# Substitutions in a minibinder against archaeal ribonuclease P protein component 4

The starting design was a 92-residue helical minibinder that sat with its fourth helix against a helical face of the target, archaeal ribonuclease P protein component 4. All structures here were computed, so every binding effect should be read as a prediction rather than a measurement.

Target sequence: MEKTSGGHKKIERKRKPSGQREIAGQRINELFALAEKEFSSEPELSNRYVSLAIRISQKYKVKIPSELKRRFCKGCHSYLVPGKNLRVRLQNSHLVYYCLSCKEIMRFPYIREQKQKRSERKL

Starting binder: LKIFQKIFKKIKKAVKKPNKKDIKKIIKKAKKILKKFKKKVPKKDPKKQEKAKKAEKEIQITIKEAEKYPKNPKKAQIALEVFIDELLLLDD

The two are predicted to dock like this:
Amino acid sequence: MEKTSGGHKKIERKRKPSGQREIAGQRINELFALAEKEFSSEPELSNRYVSLAIRISQKYKVKIPSELKRRFCKGCHSYLVPGKNLRVRLQNSHLVYYCLSCKEIMRFPYIREQKQKRSERKL
Amino acid sequence: LKIFQKIFKKIKKAVKKPNKKDIKKIIKKAKKILKKFKKKVPKKDPKKQEKAKKAEKEIQITIKEAEKYPKNPKKAQIALEVFIDELLLLDD
């Protein structure tokens, strides 16, 4: 289990412009915040922001944080909201995300969800 | 690249003092910059020609979205920032 430091510049070759990667990382976060904000009123605009963030990540080789990777479909790049366009199931110690728009399946390790579920049962 | 930075600064200033006329001026300059970029795209490179056509299409959609929000300059500013993102993605 790794703590995330919110750090940038974890790759240490001669970084051509460290400001470029830093700006790209900040922009990716901004675009996901915009996508979240616009989902209820303009879901197509929300999807455009996600697609843009992915293209920025690919061009500048900046990782999308794993929390944000859960928020979009890897197949169609739609912004995902449980109960709206995303079905979530627990299967064999994994969270299984099912995109209702393109039927893509994504699996994530279920470590923190297992802890929360056990805590709720205790009480 | 430096031209894109100047437009980005102008977009930030427009957010502080949002008005429709400033946004229109920024859009006109962005269209001129796109035209200059398209002229610099090598005709013999089909990859770059297609990339430029895709970027122009996205930028035109973004400009229409920016013009659509005269009552909400923040949404227009957001659309212009997306325009800058598209130009940066086009640039190698």
């Amino acid at each position: 289990m790794e703590k995330t430091s919110g750090g940038h510049k974890k790759i240490e070759r001669k970084r051509k412009p460290s400001g470029q990667r830093e700006i790209a990382g900040q922009r990716i976060n901004e675009l996901f915040a915009l996508a979240e904000k616009e989902f209820s009123s303009e879901p197509e605009l929300s999807n455009r922001y996600v697609s843009l963030a992915i293209r920025i990540s690919q061009k500048y080789k900046v990782k999308i944080p794993s929390e944000l990777k859960r928020r979009f479909c890897k197949g169609c790049h739609s912004y995902l909201v449980p109960g709206k366009n995303l079905r979530v199931r627990l299967q064999n110690s994994h969270l299984v995300y099912y995109c209702l728009s393109c039927k893509e399946i994504m699996r994530f390790p279920y470590i923190r969800e297992q802890k929360q579920k056990r805590s709720e049962r205790k009480l | 690249l430096k031209i894109f930075q100047k437009i980005f600064k102008k977009i930030k200033k427009a957010v502080k003092k949002p008005n429709k006329k400033d946004i229109k001026k920024i859009i006109k300059k962005a269209k001129k910059i796109l035209k200059k970029f398209k002229k610099k795209v090598p005709k013999k490179d089909p990859k770059k020609q297609e990339k430029a056509k895709k970027a122009e299409k996205e930028i035109q959609i973004t400009i229409k979205e920016a013009e659509k929000y005269p009552k909400n300059p923040k949404k227009a500013q957001i659309a212009l920032e997306v325009f800058i993102d598209e130009l940066l993605l086009l640039d190698d």

Along that helix, binder I78 rested on target L34 and Y49, binder V82 on target Y49 and L52, and binder L89 on target R55, I56 and K59. Binder E81 and D85 formed salt bridges with target R27, binder E86 with target R55, and binder K75 with target E38. From helix 3, binder E58 reached target R48.

Every substitution was made in the binder, and each candidate was built on the running best, initially the starting design.

## 1. E65R/E81P/D92S

Judged against the running best, E65R/E81P/D92S conferred greatly diminished predicted binding. Binder E81 had paired with target R27, while E65 had no lasting contact and D92 only grazed target K59. The candidate could not be placed reliably. Proline removes the charge and disrupts helices, making E81P a plausible but unproven cause.

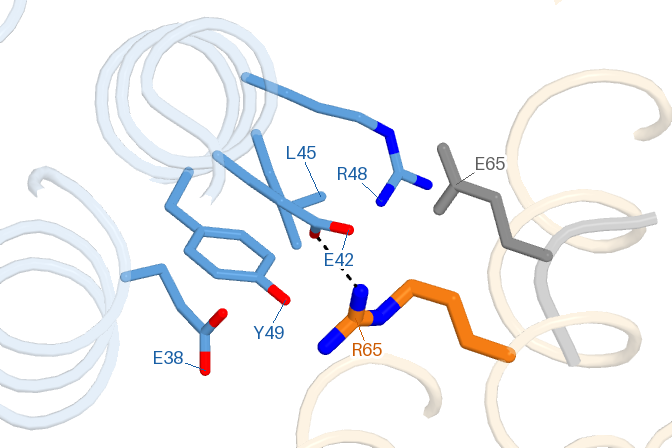
E65R near target E38, E42, L45, R48 and Y49, with the old side chain gray, the new one orange and target residues blue. Here and below, any dashes link polar atoms that lie close in one sampled model; a bond that most other predictions lack is treated as absent in the text.

## 2. I61L/T62A/K75E

I61L/T62A/K75E yielded a much looser predicted binder, with no dependable pose. In helix 3, I61 had made no regular contact and T62 had brushed target R48. K75E turned the partner of target E38 into a like charge, so repulsion may have contributed.

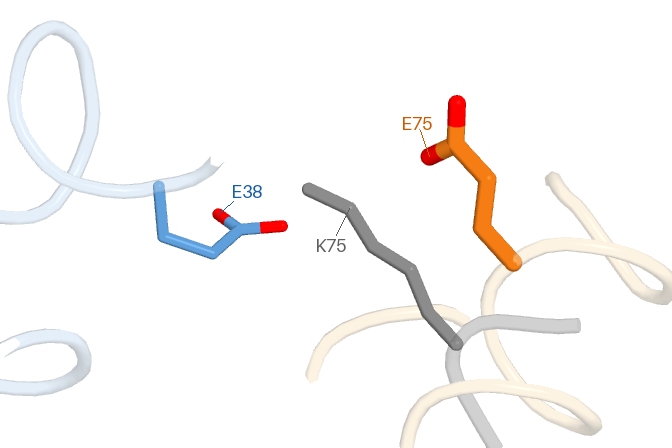
K75E beside target E38, with the variant laid onto the earlier pose.

## 3. K54I/K71N

Benchmarked against the running best, K54I/K71N ranked about equally for predicted binding and was not kept. Neither position, in helix 3 and a loop respectively, engaged the target before or after, which probably explained the tolerance.

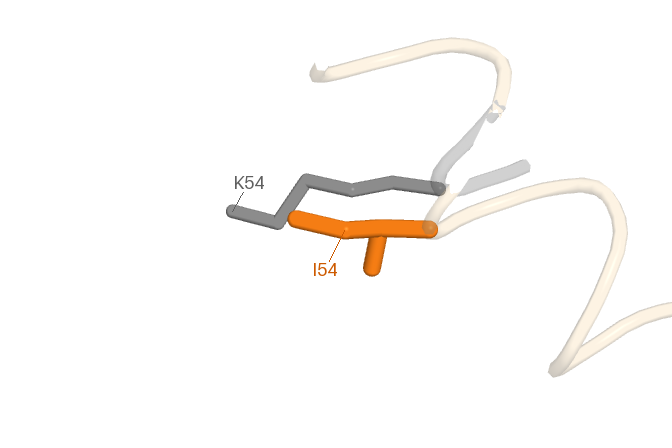
K54I, with no target residue close enough to draw.

## 4. T62E/V82I/L89D

Introducing T62E/V82I/L89D sharply decreased predicted affinity and left the binder's placement uncertain. T62E added a long acid near target R48, and V82I enlarged a side chain lying on target Y49 and L52. L89D put a charge where leucine had covered target I56, perhaps the harshest change, although none was isolated.

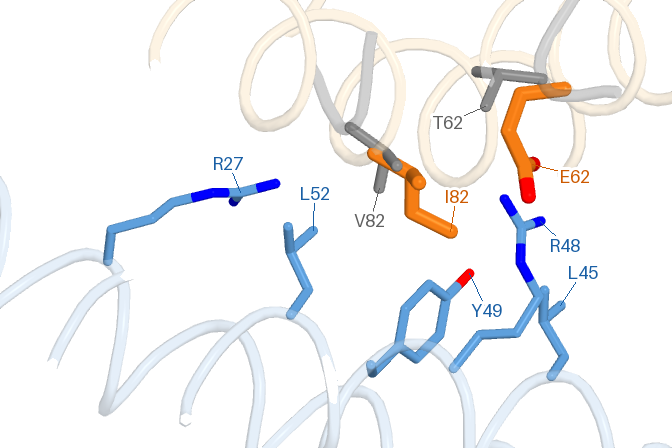
V82I and T62E near target R27, L45, R48, Y49 and L52, with the variant laid onto the earlier pose.

## 5. E58D/T62A/E86D

E58D/T62A/E86D conferred far weaker modeled binding than the running best, and no convincing arrangement emerged. Binder E58 and E86 had bridged to target R48 and R55, respectively, while T62 skimmed target R48. Aspartate keeps the charge but is one carbon shorter, so lost reach was a possible explanation.

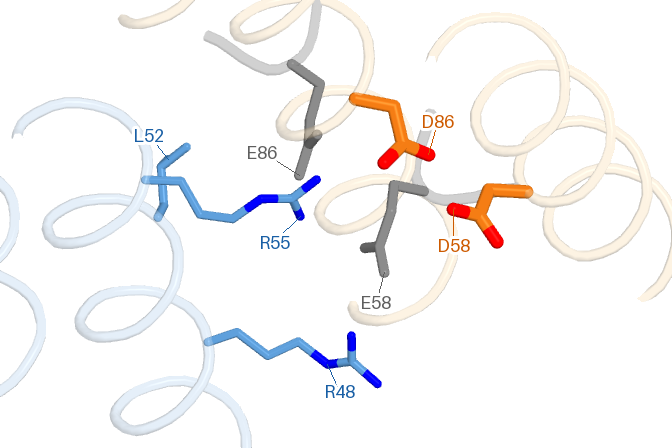
E86D and E58D near target R48, L52 and R55.

## 6. K75I/I78V/E81Q

Applied to helix 4, K75I/I78V/E81Q yielded a far looser predicted binder that lacked a reliable pose. It removed the charges that had paired with target E38 and R27 and trimmed the side chain on target L34 and Y49. Any of these could have mattered.

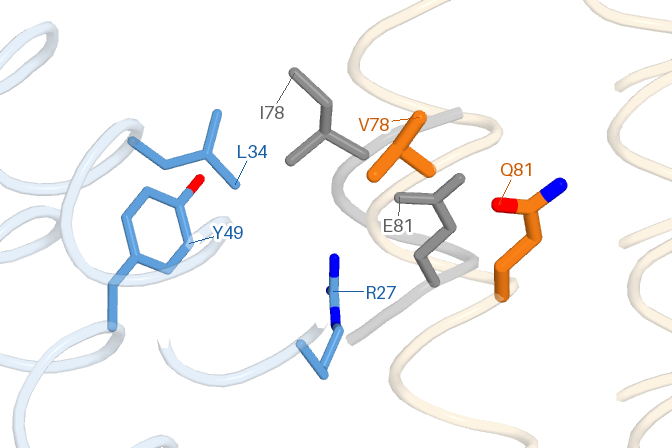
I78V and E81Q near target R27, L34 and Y49, with the variant laid onto the earlier pose.

## 7. K35R

The K35R variant ranked about level with the running best for predicted binding and was set aside. This helix 2 position kept its positive charge, and neither side chain held a contact with the target.

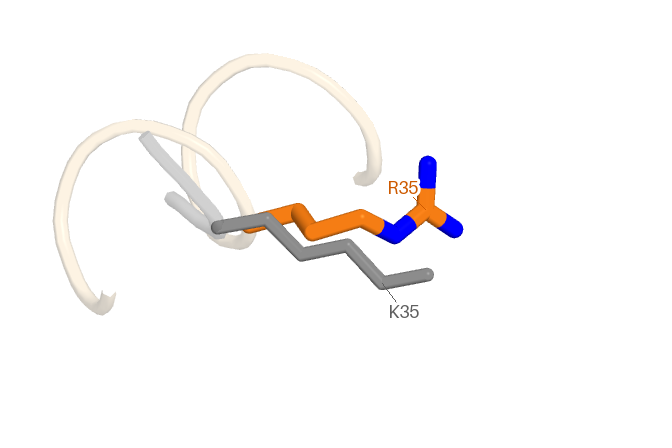
K35R, with the old binder laid onto the new pose and no target residue near enough to draw.

## 8. E86R

Introducing E86R greatly decreased predicted affinity, and the binder could no longer be placed with confidence. The glutamate had formed a salt bridge with target R55. Arginine would face that residue with a like charge, so this lone substitution suggested a need for an acid here.

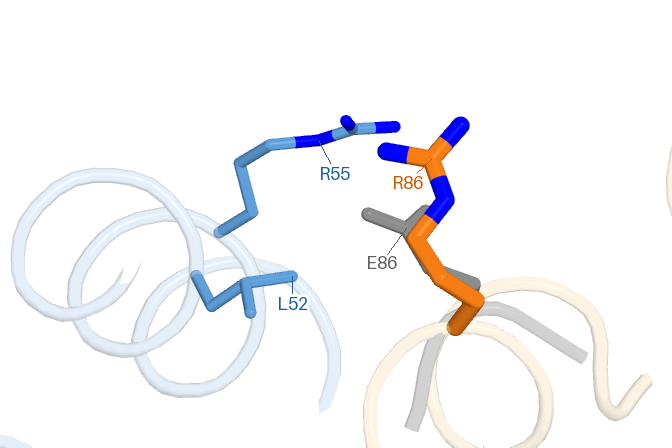
E86R beside target L52 and R55.

## 9. I78T

Judged against the running best, I78T conferred much poorer predicted binding, without a trustworthy pose. Isoleucine had lain against target L34 and Y49. Threonine is similarly branched but smaller and polar, so the patch seemed to need nonpolar bulk, a reading consistent with the valine in candidate 6.

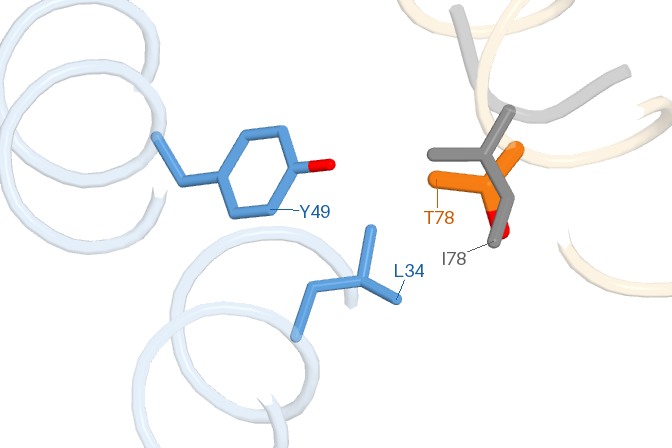
I78T beside target L34 and Y49.

## 10. L1A/T62D/V82L

L1A/T62D/V82L yielded a tighter predicted binder and became the running best. Where threonine had only brushed target R48, binder D62 formed a salt bridge. Binder L82 lay against target R48 and Y49, whereas valine had touched Y49 and L52.

The binder's N-terminal end also engaged: A1 met target Q20, binder Q5 met target I23, and binder F8 met target R27. Credit could not be divided among the substitutions. The similar T62E and V82I had fared badly in candidate 4, but there they had accompanied L89D.

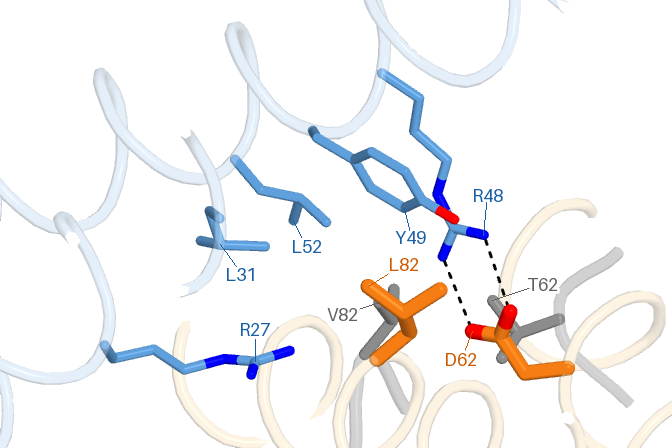
V82L and T62D near target R27, L31, R48, Y49 and L52.

## 11. F4M/F8D/L82K

Benchmarked against the new running best, F4M/F8D/L82K ranked far lower for predicted binding and had no credible pose. Binder F4 had no stable contact, but F8D removed the ring lying on target R27. L82K placed a positive charge against target R48 and Y49, where it was probably unwelcome.

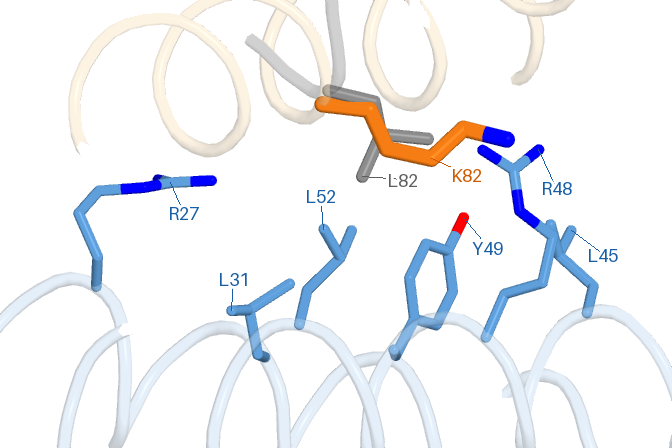
L82K near target R27, L31, L45, R48, Y49 and L52.

## 12. K9I/E86K/L88H

Introducing K9I/E86K/L88H cut predicted affinity severely and left the pose unresolved. Binder K9 had not engaged the target, and L88 had shared a backbone hydrogen bond with target K59. Binder E86 by then bridged both target R48 and R55 and touched L52, so reversing its charge was the likeliest cause, echoing E86R.

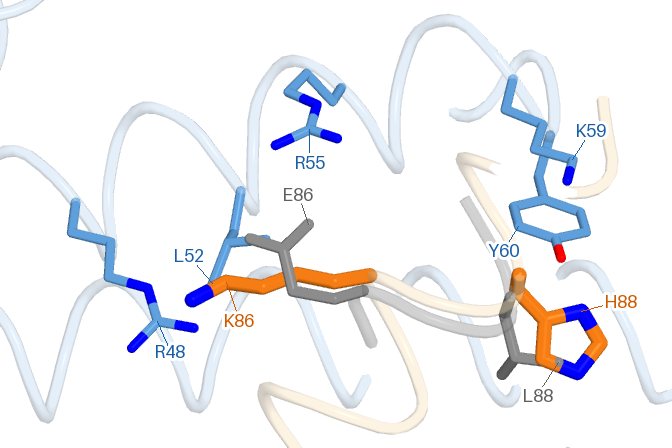
E86K and L88H near target R48, L52, R55, K59 and Y60, with the variant laid onto the earlier pose.

## 13. D85M

D85M conferred greatly diminished predicted binding, with no well-defined placement. The aspartate had nestled against target R27 and I56 while forming a salt bridge with R27. Methionine offered nonpolar surface, but that apparently could not replace a compact, charged partner for the arginine.

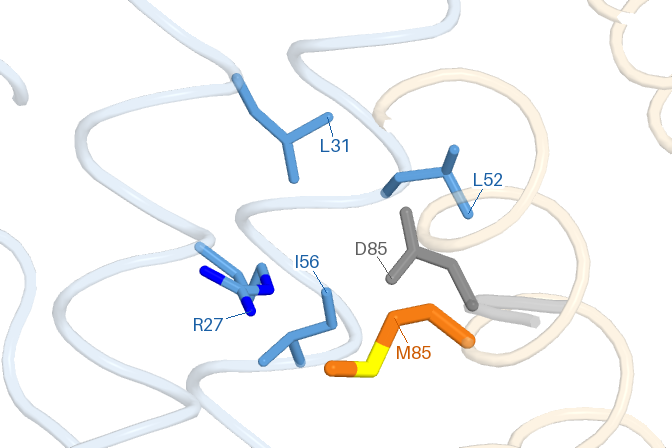
D85M among target R27, L31, L52 and I56.

## 14. L89K

L89K yielded a looser predicted binder. Leucine had covered target I56 and touched R55 and K59, whereas lysine made no lasting contact and the binder adopted a different pose. Together with L89D in candidate 4, this suggested that the site preferred a nonpolar side chain to either charge.

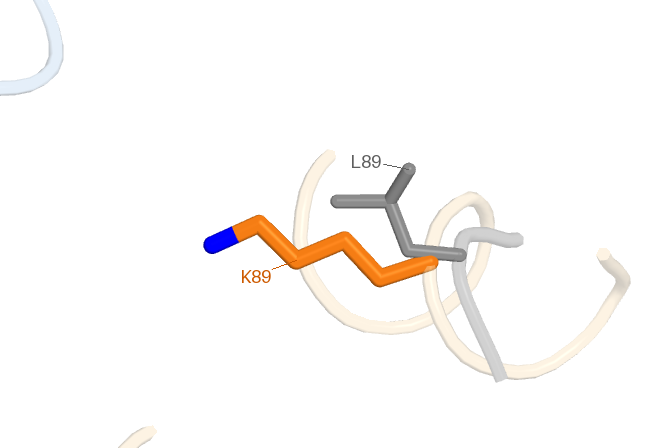
L89K, with the old binder laid onto the new pose and no target residue within drawing range.

## 15. F4R/F8Y/L88Y

The F4R/F8Y/L88Y variant ranked roughly equally with the running best for predicted binding and was not adopted. Binder position 4 still had no regular partner, and Y8 only grazed target R27, on which phenylalanine had rested. Binder Y88 retained the backbone hydrogen bond with target K59, a kind of contact that need not depend on the side chain.

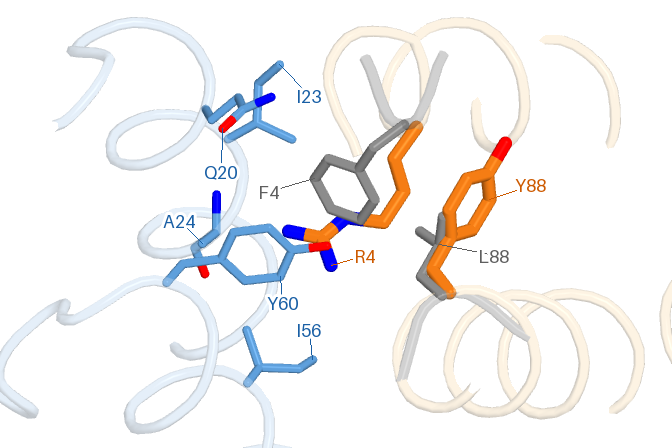
L88Y and F4R near target Q20, I23, A24, I56 and Y60.

## 16. F4I/D85T/L88Q

Introducing F4I/D85T/L88Q lowered predicted affinity steeply, and no reliable complex emerged. Binder F4, which lacked a contact, and L88, hydrogen-bonded to target K59, had both tolerated other replacements. Suspicion therefore fell on D85T, which, like D85M, removed a charge paired with target R27.

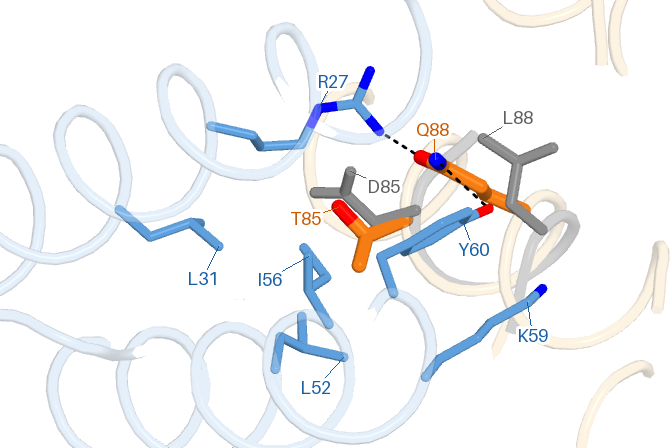
D85T and L88Q near target R27, L31, L52, I56, K59 and Y60.

## 17. A55E

Judged against the running best, A55E conferred improved predicted binding and was carried forward. The helix 3 alanine had made no regular contact, and the glutamate only grazed target R55, though the added negative charge may have suited this basic surface.

Elsewhere, binder E81 gained a backbone hydrogen bond with target R27, binder I84 settled on that arginine, and binder D85 reached target L31. Binder F8 lost its packing on target R27, binder E58 its packing on target R48, and binder E86 its salt bridge with target R55. The gain may have come from this rearrangement, since the direct contact explained little.

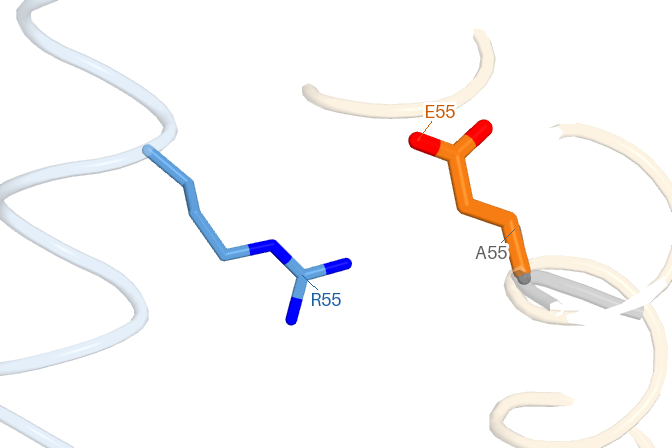
A55E near target R55, with the old binder laid onto the new pose.

## 18. L80M

L80M yielded a binder predicted to be about equivalent to the running best, and it was not retained. Although in helix 4, neither side chain engaged the target. A hydrogen bond between binder D91 and target Q20 disappeared without evident cost.

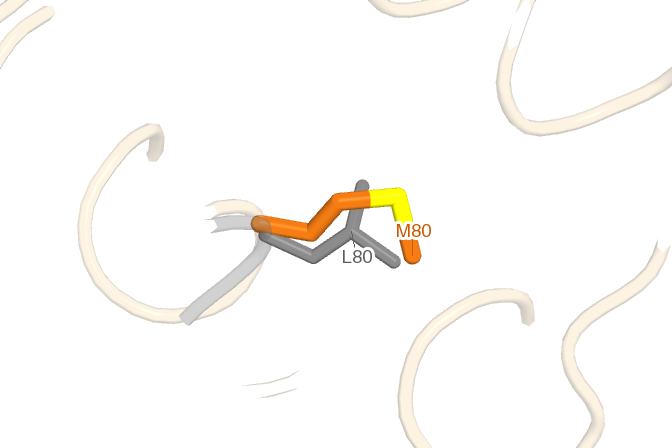
L80M, with no target residue close enough to show.

## 19. V41L/D91N

Benchmarked against the running best, V41L/D91N ranked higher for predicted binding and was kept. Binder loop position 41 had no steady partner either way. Binder N91 preserved the aspartate's hydrogen bond with target Q20 and backbone hydrogen bond with target K59, and added a hydrogen bond with target Y60.

Binder A1 also met target G19, while binder L88 lost its packing on target I56 and its backbone bond with K59. Asparagine can both donate and accept hydrogen bonds, which may have helped, but it was not tested alone.

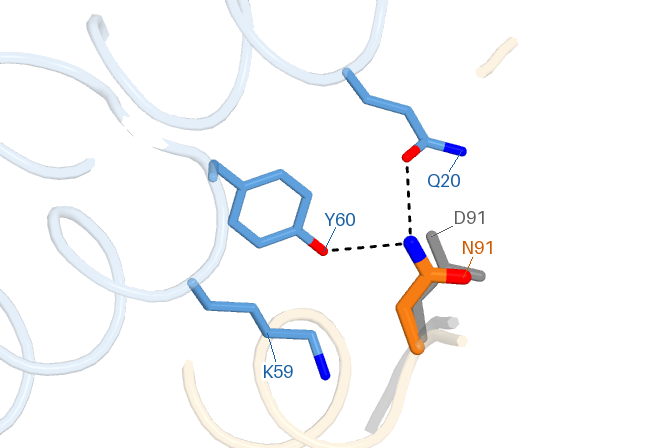
D91N beside target Q20, K59 and Y60.

## The resulting design

The overall best was candidate 19, carrying L1A/V41L/A55E/T62D/V82L/D91N. It was predicted to bind far better than the starting design, with a confidently modeled interface.

Final binder: AKIFQKIFKKIKKAVKKPNKKDIKKIIKKAKKILKKFKKKLPKKDPKKQEKAKKEEKEIQIDIKEAEKYPKNPKKAQIALELFIDELLLLND

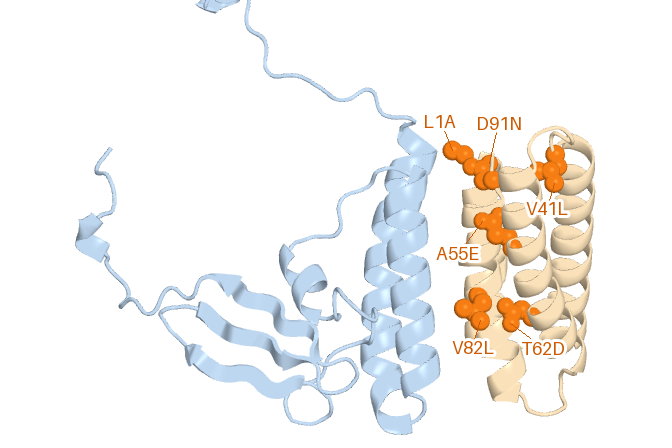
The whole final complex, with the target pale blue, the binder pale orange and side chains differing from the start as orange spheres.

## What the predictions favored

The predictions favored a helix offering acids to the target's arginines and nonpolar side chains to the patches between them. Single substitutions gave the firmest evidence, supporting aspartate at binder position 85 against target R27, glutamate at 86 beside target R48 and R55, isoleucine at 78 and leucine at 89. In the final model, binder I78 lay on target L45, and binder L89 on target R55 and I56.

Glutamate at binder position 55 also helped on its own, perhaps indirectly. Binder D62 against target R48, L82 on target Y49, and N91 bonding to target Q20, K59 and Y60 were supported only in combinations. Salt bridges from binder E58 and E81 to target R55 and R27, and from binder K12 and K74 to target E30 and E38, added to the final interface, as did binder Q5 and F8 on target I23, and I84 and L88 on target R27.

The predictions argued against a positive charge at binder position 86, losing the acid at 85, a small polar residue at 78, or a charge at 89. Less certainly, they disfavored proline at 81 and lysine at 82.